An aspartate sits beside a lysine in a short, glycine-flanked loop of the RNA-binding protein KhpA, from an unclassified Armatimonadota bacterium. That loop, the helices on either side and a nearby strand formed the site for an antibody Fv. Every structure and binding effect described here was calculated, and none was measured.

Target sequence: MSLNPLVETLFRLAAQDEDAVSVSDKNDRGTMVYTVNVAPGDVGRVIGKDGRVVQCIRNVVSAVGAKGGSRTVVKVAARD

Starting Fv: VH: QVQLQQSGPELVRPGASVKMSCKASGYTFTYYNMHWVKQRPGQALEWIGMIYPEVGYTTLNQKFRGKATLNVDKSSNTAYMQLSSLTSEDSAVYYCARLPSYPSYWGQGTTLTVSS VL: DIQMTQSPASLSASVGETVTITCRASENIGDDLTWYQQKQGKSPQLLVYNADNLAEGVPSRFSGSGSGTQFSLKINSLQPEDFGGYFCQHSGLDSSTFGGGTKLEVK

Computed backbone of the complex, before any changes:
Amino acid sequence: MSLNPLVETLFRLAAQDEDAVSVSDKNDRGTMVYTVNVAPGDVGRVIGKDGRVVQCIRNVVSAVGAKGGSRTVVKVAARD
Amino acid sequence: QVQLQQSGPELVRPGASVKMSCKASGYTFTYYNMHWVKQRPGQALEWIGMIYPEVGYTTLNQKFRGKATLNVDKSSNTAYMQLSSLTSEDSAVYYCARLPSYPSYWGQGTTLTVSS
Amino acid sequence: DIQMTQSPASLSASVGETVTITCRASENIGDDLTWYQQKQGKSPQLLVYNADNLAEGVPSRFSGSGSGTQFSLKINSLQPEDFGGYFCQHSGLDSSTFGGGTKLEVK
């Protein structure tokens, strides 16, 4: 089961430019990998002080994934 | 069991560059900022900057722009700092640290001596 | 940028005394203030995070307090191992600042 809508919602809430948020997903040997792009000006915002924002997002996604029996990884994509 | 292992002491000439490393273990390296801190003997800690390893997002103290360059190698869980155009004022102990998150972790420090 | 003013710069005290170290921020930082201990020749060790939360393994004789612009670290009944350096720190989204430090010496 894809948690793409959840991941997208959480990053849109953290970002200033919600329309630039995109999420792709991939099943990598039983682990659901979500790759998130945000506007360049939002990178620091979605990471947060000392990674606190992105780590909170990861914790929520991980808990939901575990409930559904899947491991999850959330990645912020390398910038263009 | 979180560990930040820094590279050994460096003795270099003025005008040279040096690159020091900080190898992380016991946690997911890409999930947390890595900070670099300078401390001259008997003096206060001075924040150099930080890097978020997953994307390479870097923020530097204005004082160190042009002096310090931060990088990471995600495959080896290692952060790097390069200092350029070295002078005697750069002689110090340099720490890498996962800050100020609870819990926080510090490397053991790398001593840099700039001497003719 | 936020400035952190730490006082006193040095302090002499005897085992068993109670001491207080202060940090003042140049603007309101809420509770975003961290305290470290640093023994000579060693890396800093976390004592207190978020102004008043004691880190795991830190003796209960240490306590932090304050919010906004005024913060204190209190050490009750000093022990021999408590002598050394103490630093406060504030981190913002894009920066970090340390206080000037306090050297706590045995009298």

The prefixes H: and L: mark the antibody's heavy and light chains, each numbered sequentially, and residues without a prefix belong to the target. Each step modified the baseline, the best design up to that point.

In the starting model, H:His35 and H:Pro100 met Asp50, while L:Asp32 formed a salt bridge with Lys49. H:Tyr52, H:Tyr57 and L:Leu93 covered the stretch from Val43 to Gly48, and H:Glu54 paired with Arg58.

## Step 1: H:Y32H

With H:Y32H, predicted binding was improved. The tyrosine in CDR-H1 had only grazed Asp50 and Gln55, whereas histidine packed against Asp50 and hydrogen-bonded to it, as did the backbone of H:Asn33. The smaller ring probably placed a donor better for the carboxylate. H:Tyr31 and H:Tyr52 lost contacts with Arg58, and H:Glu54 its bond to the Val76 backbone, but this design became the baseline.

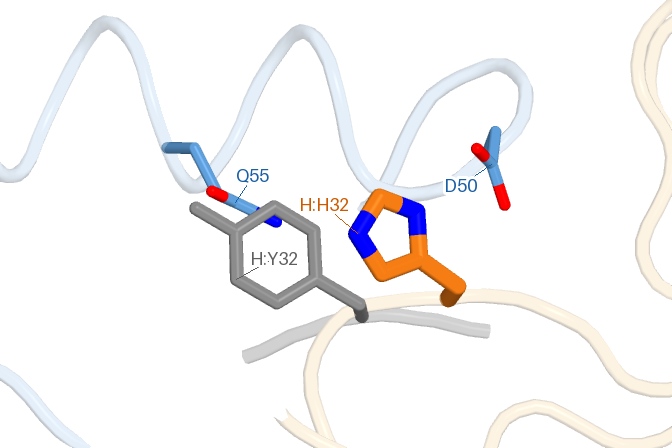
H:Y32H with Asp50 and Gln55, showing the old side chain in gray, the new one in orange and target residues in blue. Throughout, dashed lines are the polar contacts of just the one model drawn; the description keeps to bonds found in a majority of the models.

## Step 2: H:N33Y and H:P100E

Together, H:N33Y and H:P100E were predicted to be helpful. H:Tyr33 kept the backbone bond to Asp50 and added packing on Ile47 and Asp50. In CDR-H3, proline had simply rested on Asp50. Glutamate also packed on Lys49 and made hydrogen bonds to the Asp50 backbone and, through its own backbone, to Arg52. These gains apparently outweighed placing a negative charge near Asp50, though neither substitution can be credited alone. Both were carried forward.

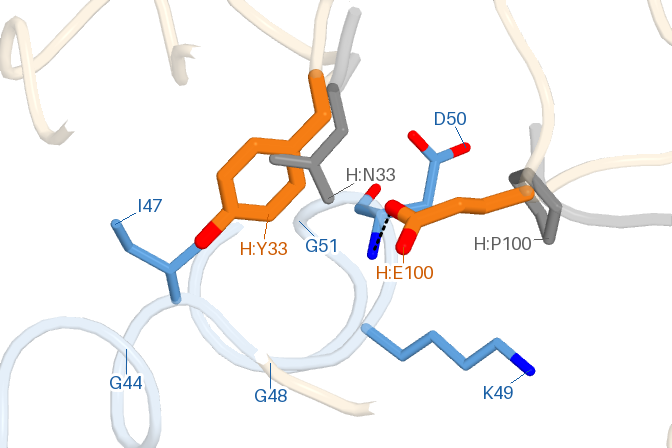
H:N33Y and H:P100E with Gly44 and the stretch from Ile47 to Gly51.

## Step 3: H:Y57P

H:Y57P was predicted to be severely damaging. This CDR-H2 tyrosine had lain across Val43, Gly44 and Ile47, while proline hardly reached Val43, and H:His32 also lost hold of Asp50. Glycine leaves a helix surface open to a flat ring, so lost coverage is a likely cause, although proline may also have strained the antibody loop.

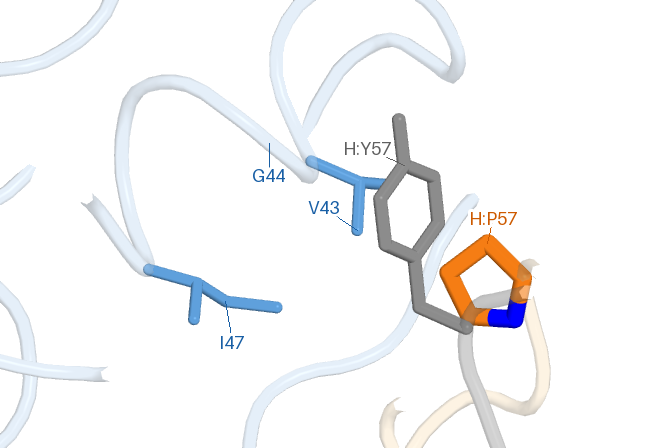
H:Y57P with Val43, Gly44 and Ile47.

## Step 4: H:H32Y, H:Y57F and L:D32N

The combination of H:H32Y, H:Y57F and L:D32N was far inferior by the score. No reliable complex was modelled, so the new contacts are unknown. The substitutions removed the histidine that bonded to Asp50, the hydroxyl of H:Tyr57 and the charge that paired with Lys49. Whether phenylalanine alone would serve remained open.

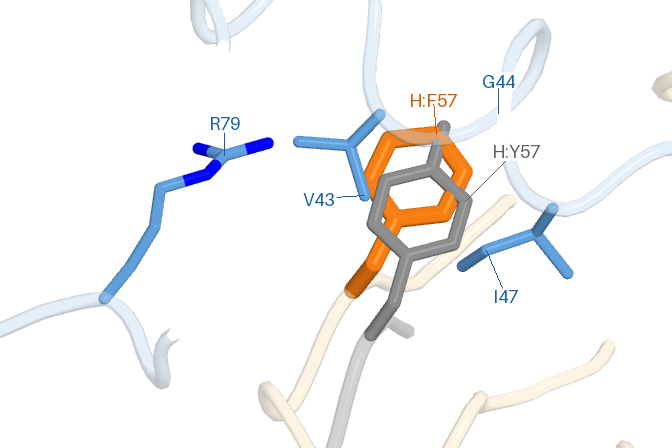
H:Y57F with Val43, Gly44, Ile47 and Arg79.

## Step 5: H:S101T and L:N53S

Predicted binding was sharply reduced by H:S101T with L:N53S. H:Ser101 had hydrogen-bonded to Asp50, but threonine only brushed it, and the H:Tyr33 backbone bond to Asp50 disappeared. Position L:53, in CDR-L2, had no lasting target contact before or after. A looser hold on Asp50 may explain the decline, but the pair did not isolate its cause.

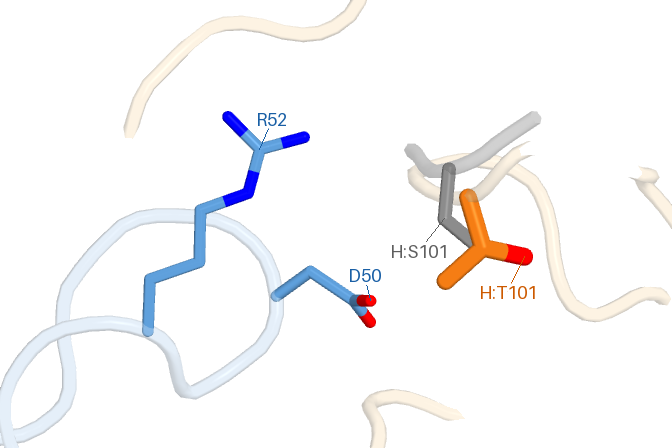
H:S101T with Asp50 and Arg52.

## Step 6: H:E100I and L:S91E

H:E100I and L:S91E were jointly predicted to be very harmful, and the model settled on no dependable pose. Isoleucine could not supply the glutamate's side-chain bond to the Asp50 backbone. In CDR-L3, where the L:Ser91 backbone had bonded to Lys49, the new glutamate may have brought unwelcome bulk or charge near Asp50.

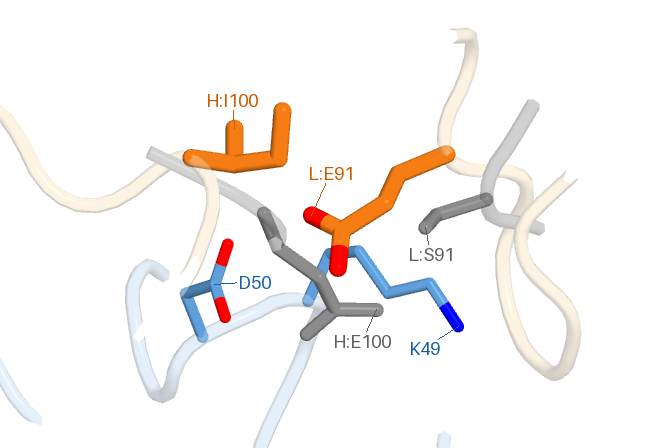
H:E100I and L:S91E with Lys49 and Asp50.

## Step 7: H:Y33K and L:S91D

Pairing H:Y33K with L:S91D gave a design far inferior by the score. Lysine might seem a natural partner for Asp50, yet it made no stable target contact, giving up the tyrosine's hold on Ile47 and Asp50. H:His32 lost its bond to Asp50, and H:Tyr52 shifted from Gly51 and Val54 toward Val43 and Gly44. L:Asp91 kept the backbone bond to Lys49, which suggests, without proving, that the trouble lay at H:33.

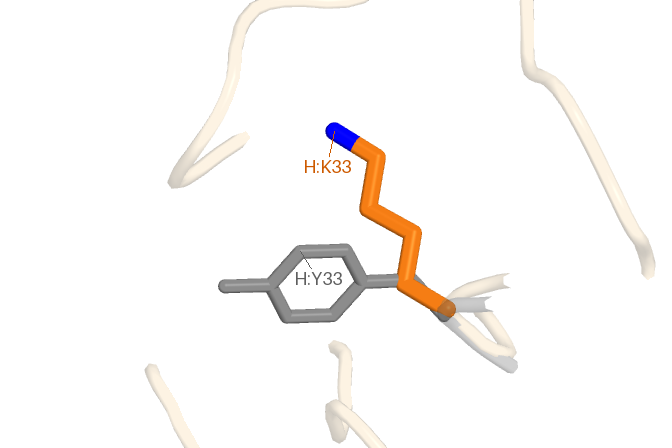
H:Y33K, with the old binder laid onto the new pose and no target residue near enough to draw.

## Step 8: H:Y31T, H:Y33T and H:Y57T

Predicted binding fell steeply with H:Y31T, H:Y33T and H:Y57T. The tyrosines had packed on Gln55, on Ile47 and Asp50, and on the Val43 helix, respectively. Threonine retains a hydroxyl but has little of a ring's reach or area, which may be why no credible pose emerged.

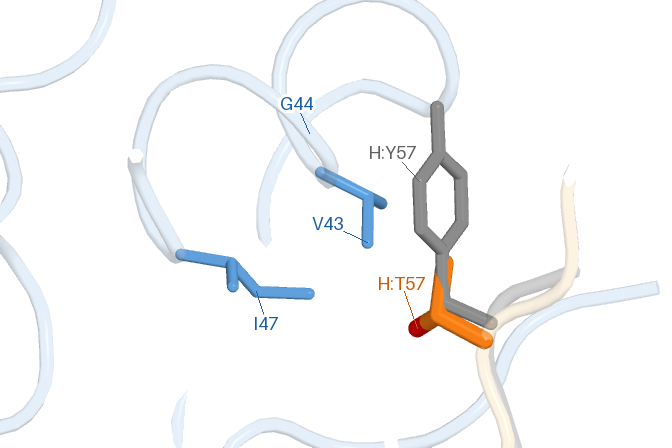
H:Y57T with Val43, Gly44 and Ile47, the variant laid onto the earlier design's pose.

## Step 9: H:Y52F, H:Y57T and L:L93Y

The set H:Y52F, H:Y57T and L:L93Y was predicted to be highly damaging, and its placement on the target was uncertain. H:Tyr52 had packed on Ile47, Gly51 and Val54 and hydrogen-bonded to Gln55, a bond phenylalanine's ring cannot make. L:Leu93 had fitted against Gly44 and Gly48, where tyrosine may be too large. With the H:57 ring also gone, the blame could not be divided.

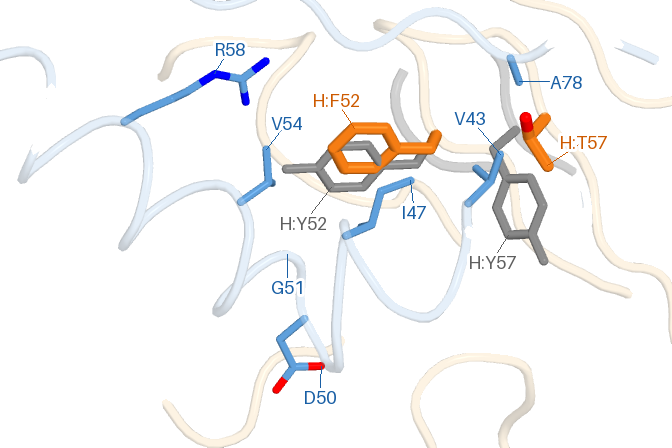
H:Y52F and H:Y57T with Val43, Ile47, Asp50, Gly51, Val54, Arg58 and Ala78.

## Step 10: H:Y31E

H:Y31E left predicted binding essentially unchanged. Glutamate packed on Gln55 as tyrosine had, and gained no salt bridge with Arg58, while H:Glu100 lost its packing on Lys49. The ring at H:31 therefore seemed dispensable in this design. The baseline kept its tyrosine.

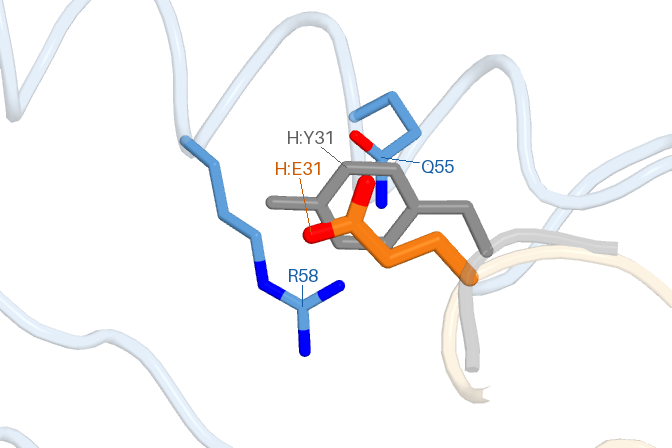
H:Y31E with Gln55 and Arg58.

## Step 11: H:Y33M and H:E100R

H:Y33M with H:E100R was predicted to be strongly harmful and yielded no trustworthy pose. Methionine replaced the ring on Ile47 and Asp50 with a flexible chain. Arginine removed the like-charge pairing with Asp50, but put a long cation where glutamate had contacted Lys49 and Arg52. Those positive neighbours may have mattered more than the aspartate.

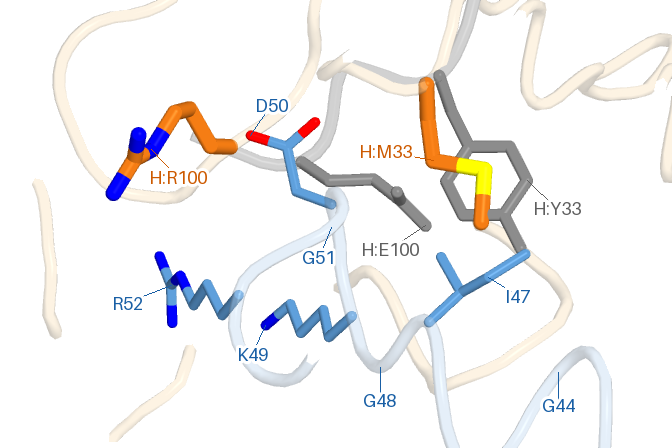
H:E100R and H:Y33M with Gly44 and the stretch from Ile47 to Arg52.

## Step 12: H:S101T, H:P103S and L:G30D

A design carrying H:S101T, H:P103S and L:G30D was superior by the score and became the baseline. H:Thr101 bonded to Asp50 through both side chain and backbone, and H:Tyr31 regained packing on Arg58. Meanwhile, H:His32 and the H:Tyr33 backbone let go of Asp50.

Neither H:103 nor L:30 touched the target consistently, before or after. The same threonine had lost the bond to Asp50 in step 5, so its effect seemed to depend on its companions. Removing the proline may have let CDR-H3 settle differently, but no variant tested that separately.

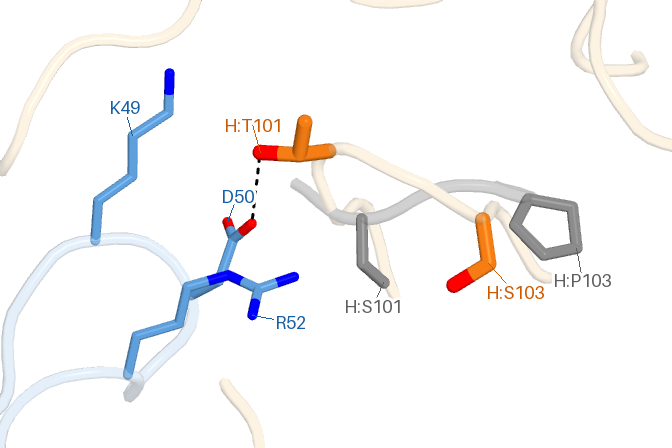
H:S101T and H:P103S with Lys49, Asp50 and Arg52.

## Step 13: H:Y31N, L:D32Q and L:S91Q

Predicted binding was reduced by H:Y31N, L:D32Q and L:S91Q. H:Asn31 preserved a backbone bond to Gln55 but lost the packing on Arg58. In CDR-L1, neutral glutamine gave up the salt bridge and scarcely met Lys49. L:Gln91 kept its backbone bond to that lysine and added packing, which apparently did not make up for the losses.

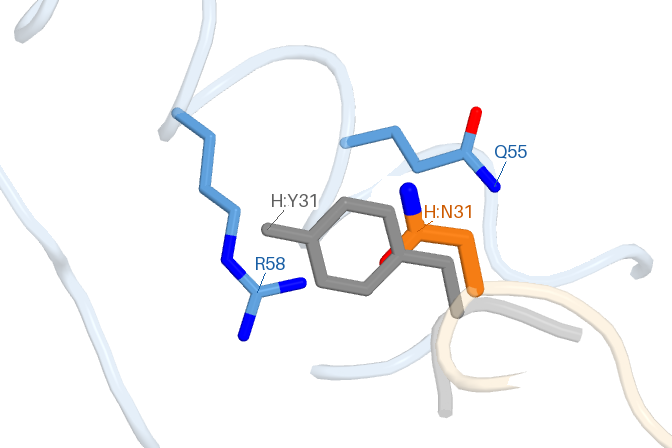
H:Y31N with Gln55 and Arg58.

## Step 14: H:Y31I, H:Y57S and L:G92Y

H:Y31I, H:Y57S and L:G92Y proved far inferior by the score. The antibody adopted a different pose, with H:Ile31 on Pro40 instead of Gln55 and Arg58, and H:Ser57 just grazing Gly44. L:Gly92 had been at the edge of Lys49, whereas tyrosine lightly touched Arg58, Val73 and Lys75. Losing the H:57 ring or crowding the loop could each have displaced the Fv.

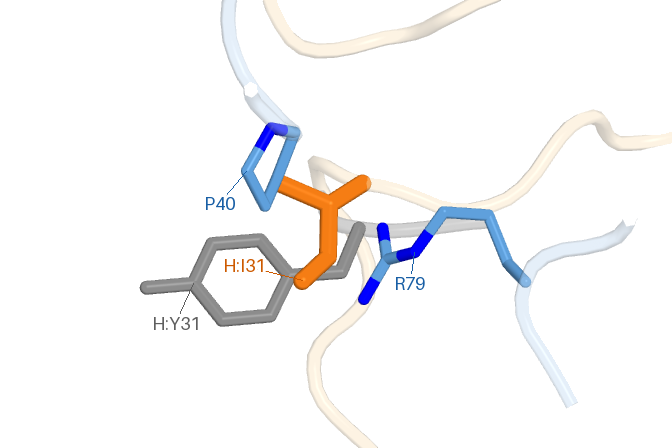
H:Y31I with Pro40 and Arg79, the old binder laid onto the new pose.

## Step 15: H:Y102G

H:Y102G was predicted to be tolerated, with about the same result as the baseline. Tyrosine had packed on Arg52, and glycine made no persistent contact. Despite the usual affinity of aromatic rings for arginine, this contact appeared to contribute little. The substitution was not carried forward.

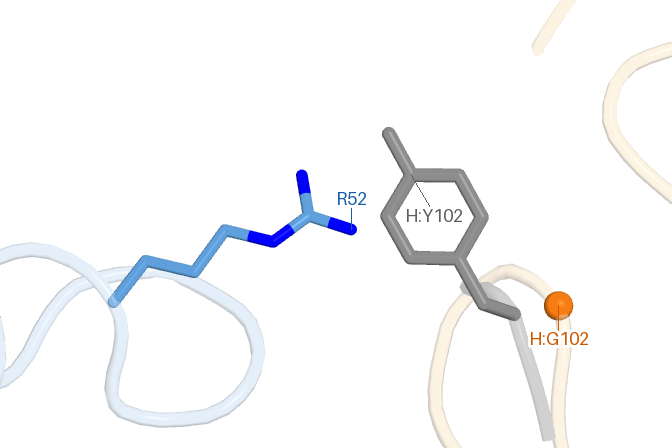
H:Y102G with Arg52.

## Step 16: H:E54W

Predicted binding dropped greatly with H:E54W. The CDR-H2 glutamate had formed a salt bridge with Arg58 and a hydrogen bond to the Val76 backbone. Tryptophan instead packed on Arg58, Val74 and Lys75 and bonded to the Val74 backbone. The extra surface was evidently a poor exchange for a carboxylate that suited both the arginine and the strand.

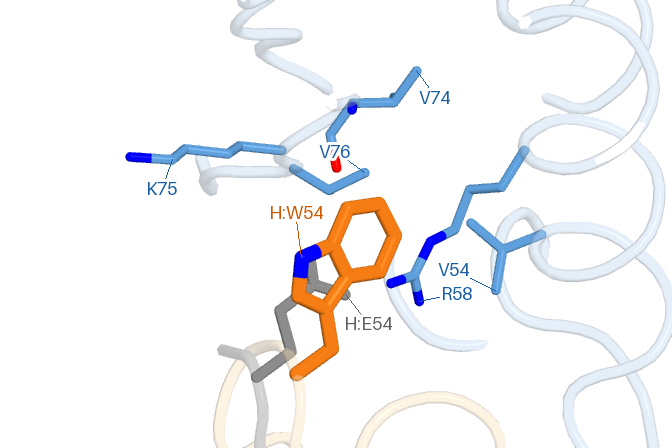
H:E54W with Val54, Arg58, Val74, Lys75 and Val76.

## The resulting design

The best design was that of step 12, carrying H:Y32H, H:N33Y, H:P100E, H:S101T, H:P103S and L:G30D. It was far superior to the start by the score, and its interface was modelled with confidence.

Final Fv: VH: QVQLQQSGPELVRPGASVKMSCKASGYTFTYHYMHWVKQRPGQALEWIGMIYPEVGYTTLNQKFRGKATLNVDKSSNTAYMQLSSLTSEDSAVYYCARLETYSSYWGQGTTLTVSS VL: DIQMTQSPASLSASVGETVTITCRASENIDDDLTWYQQKQGKSPQLLVYNADNLAEGVPSRFSGSGSGTQFSLKINSLQPEDFGGYFCQHSGLDSSTFGGGTKLEVK

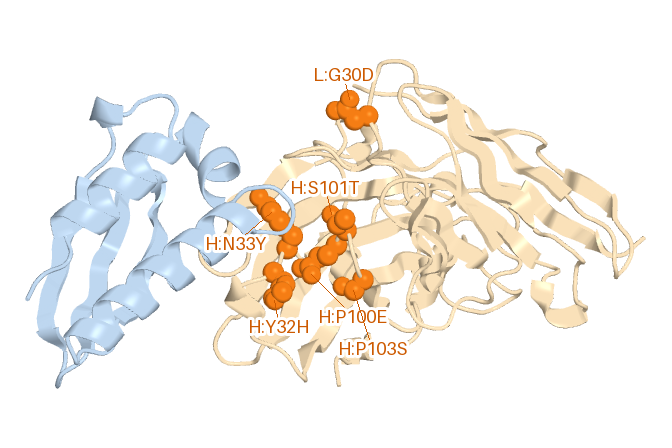
The final complex, with the target in pale blue, the binder in pale orange and side chains that differ from the start as orange spheres.

## What this target wants

The predictions favored neutral hydrogen-bond donors for Asp50, supplied first by H:His32 and H:Ser101 and finally by H:Thr101, with H:Glu100 packed alongside. They also favored acidic partners for the basic residues: H:Glu54 for Arg58 and, on less direct evidence, L:Asp32 for Lys49, which the L:Ser91 backbone also held.

On the surface formed by Val43, Gly44, Ile47 and Gly48, the preferred designs had tyrosines at H:33, H:52 and H:57 and leucine at L:93. Every variant that replaced H:Tyr57 fared much worse, although only proline was tried alone. The rings at H:31 and H:102 appeared more negotiable.

The predictions argued against stripping the central rings or trading the H:Glu54 charge for bulk. Long cations at H:33 or H:100 also fared poorly, though both were tried only in combination.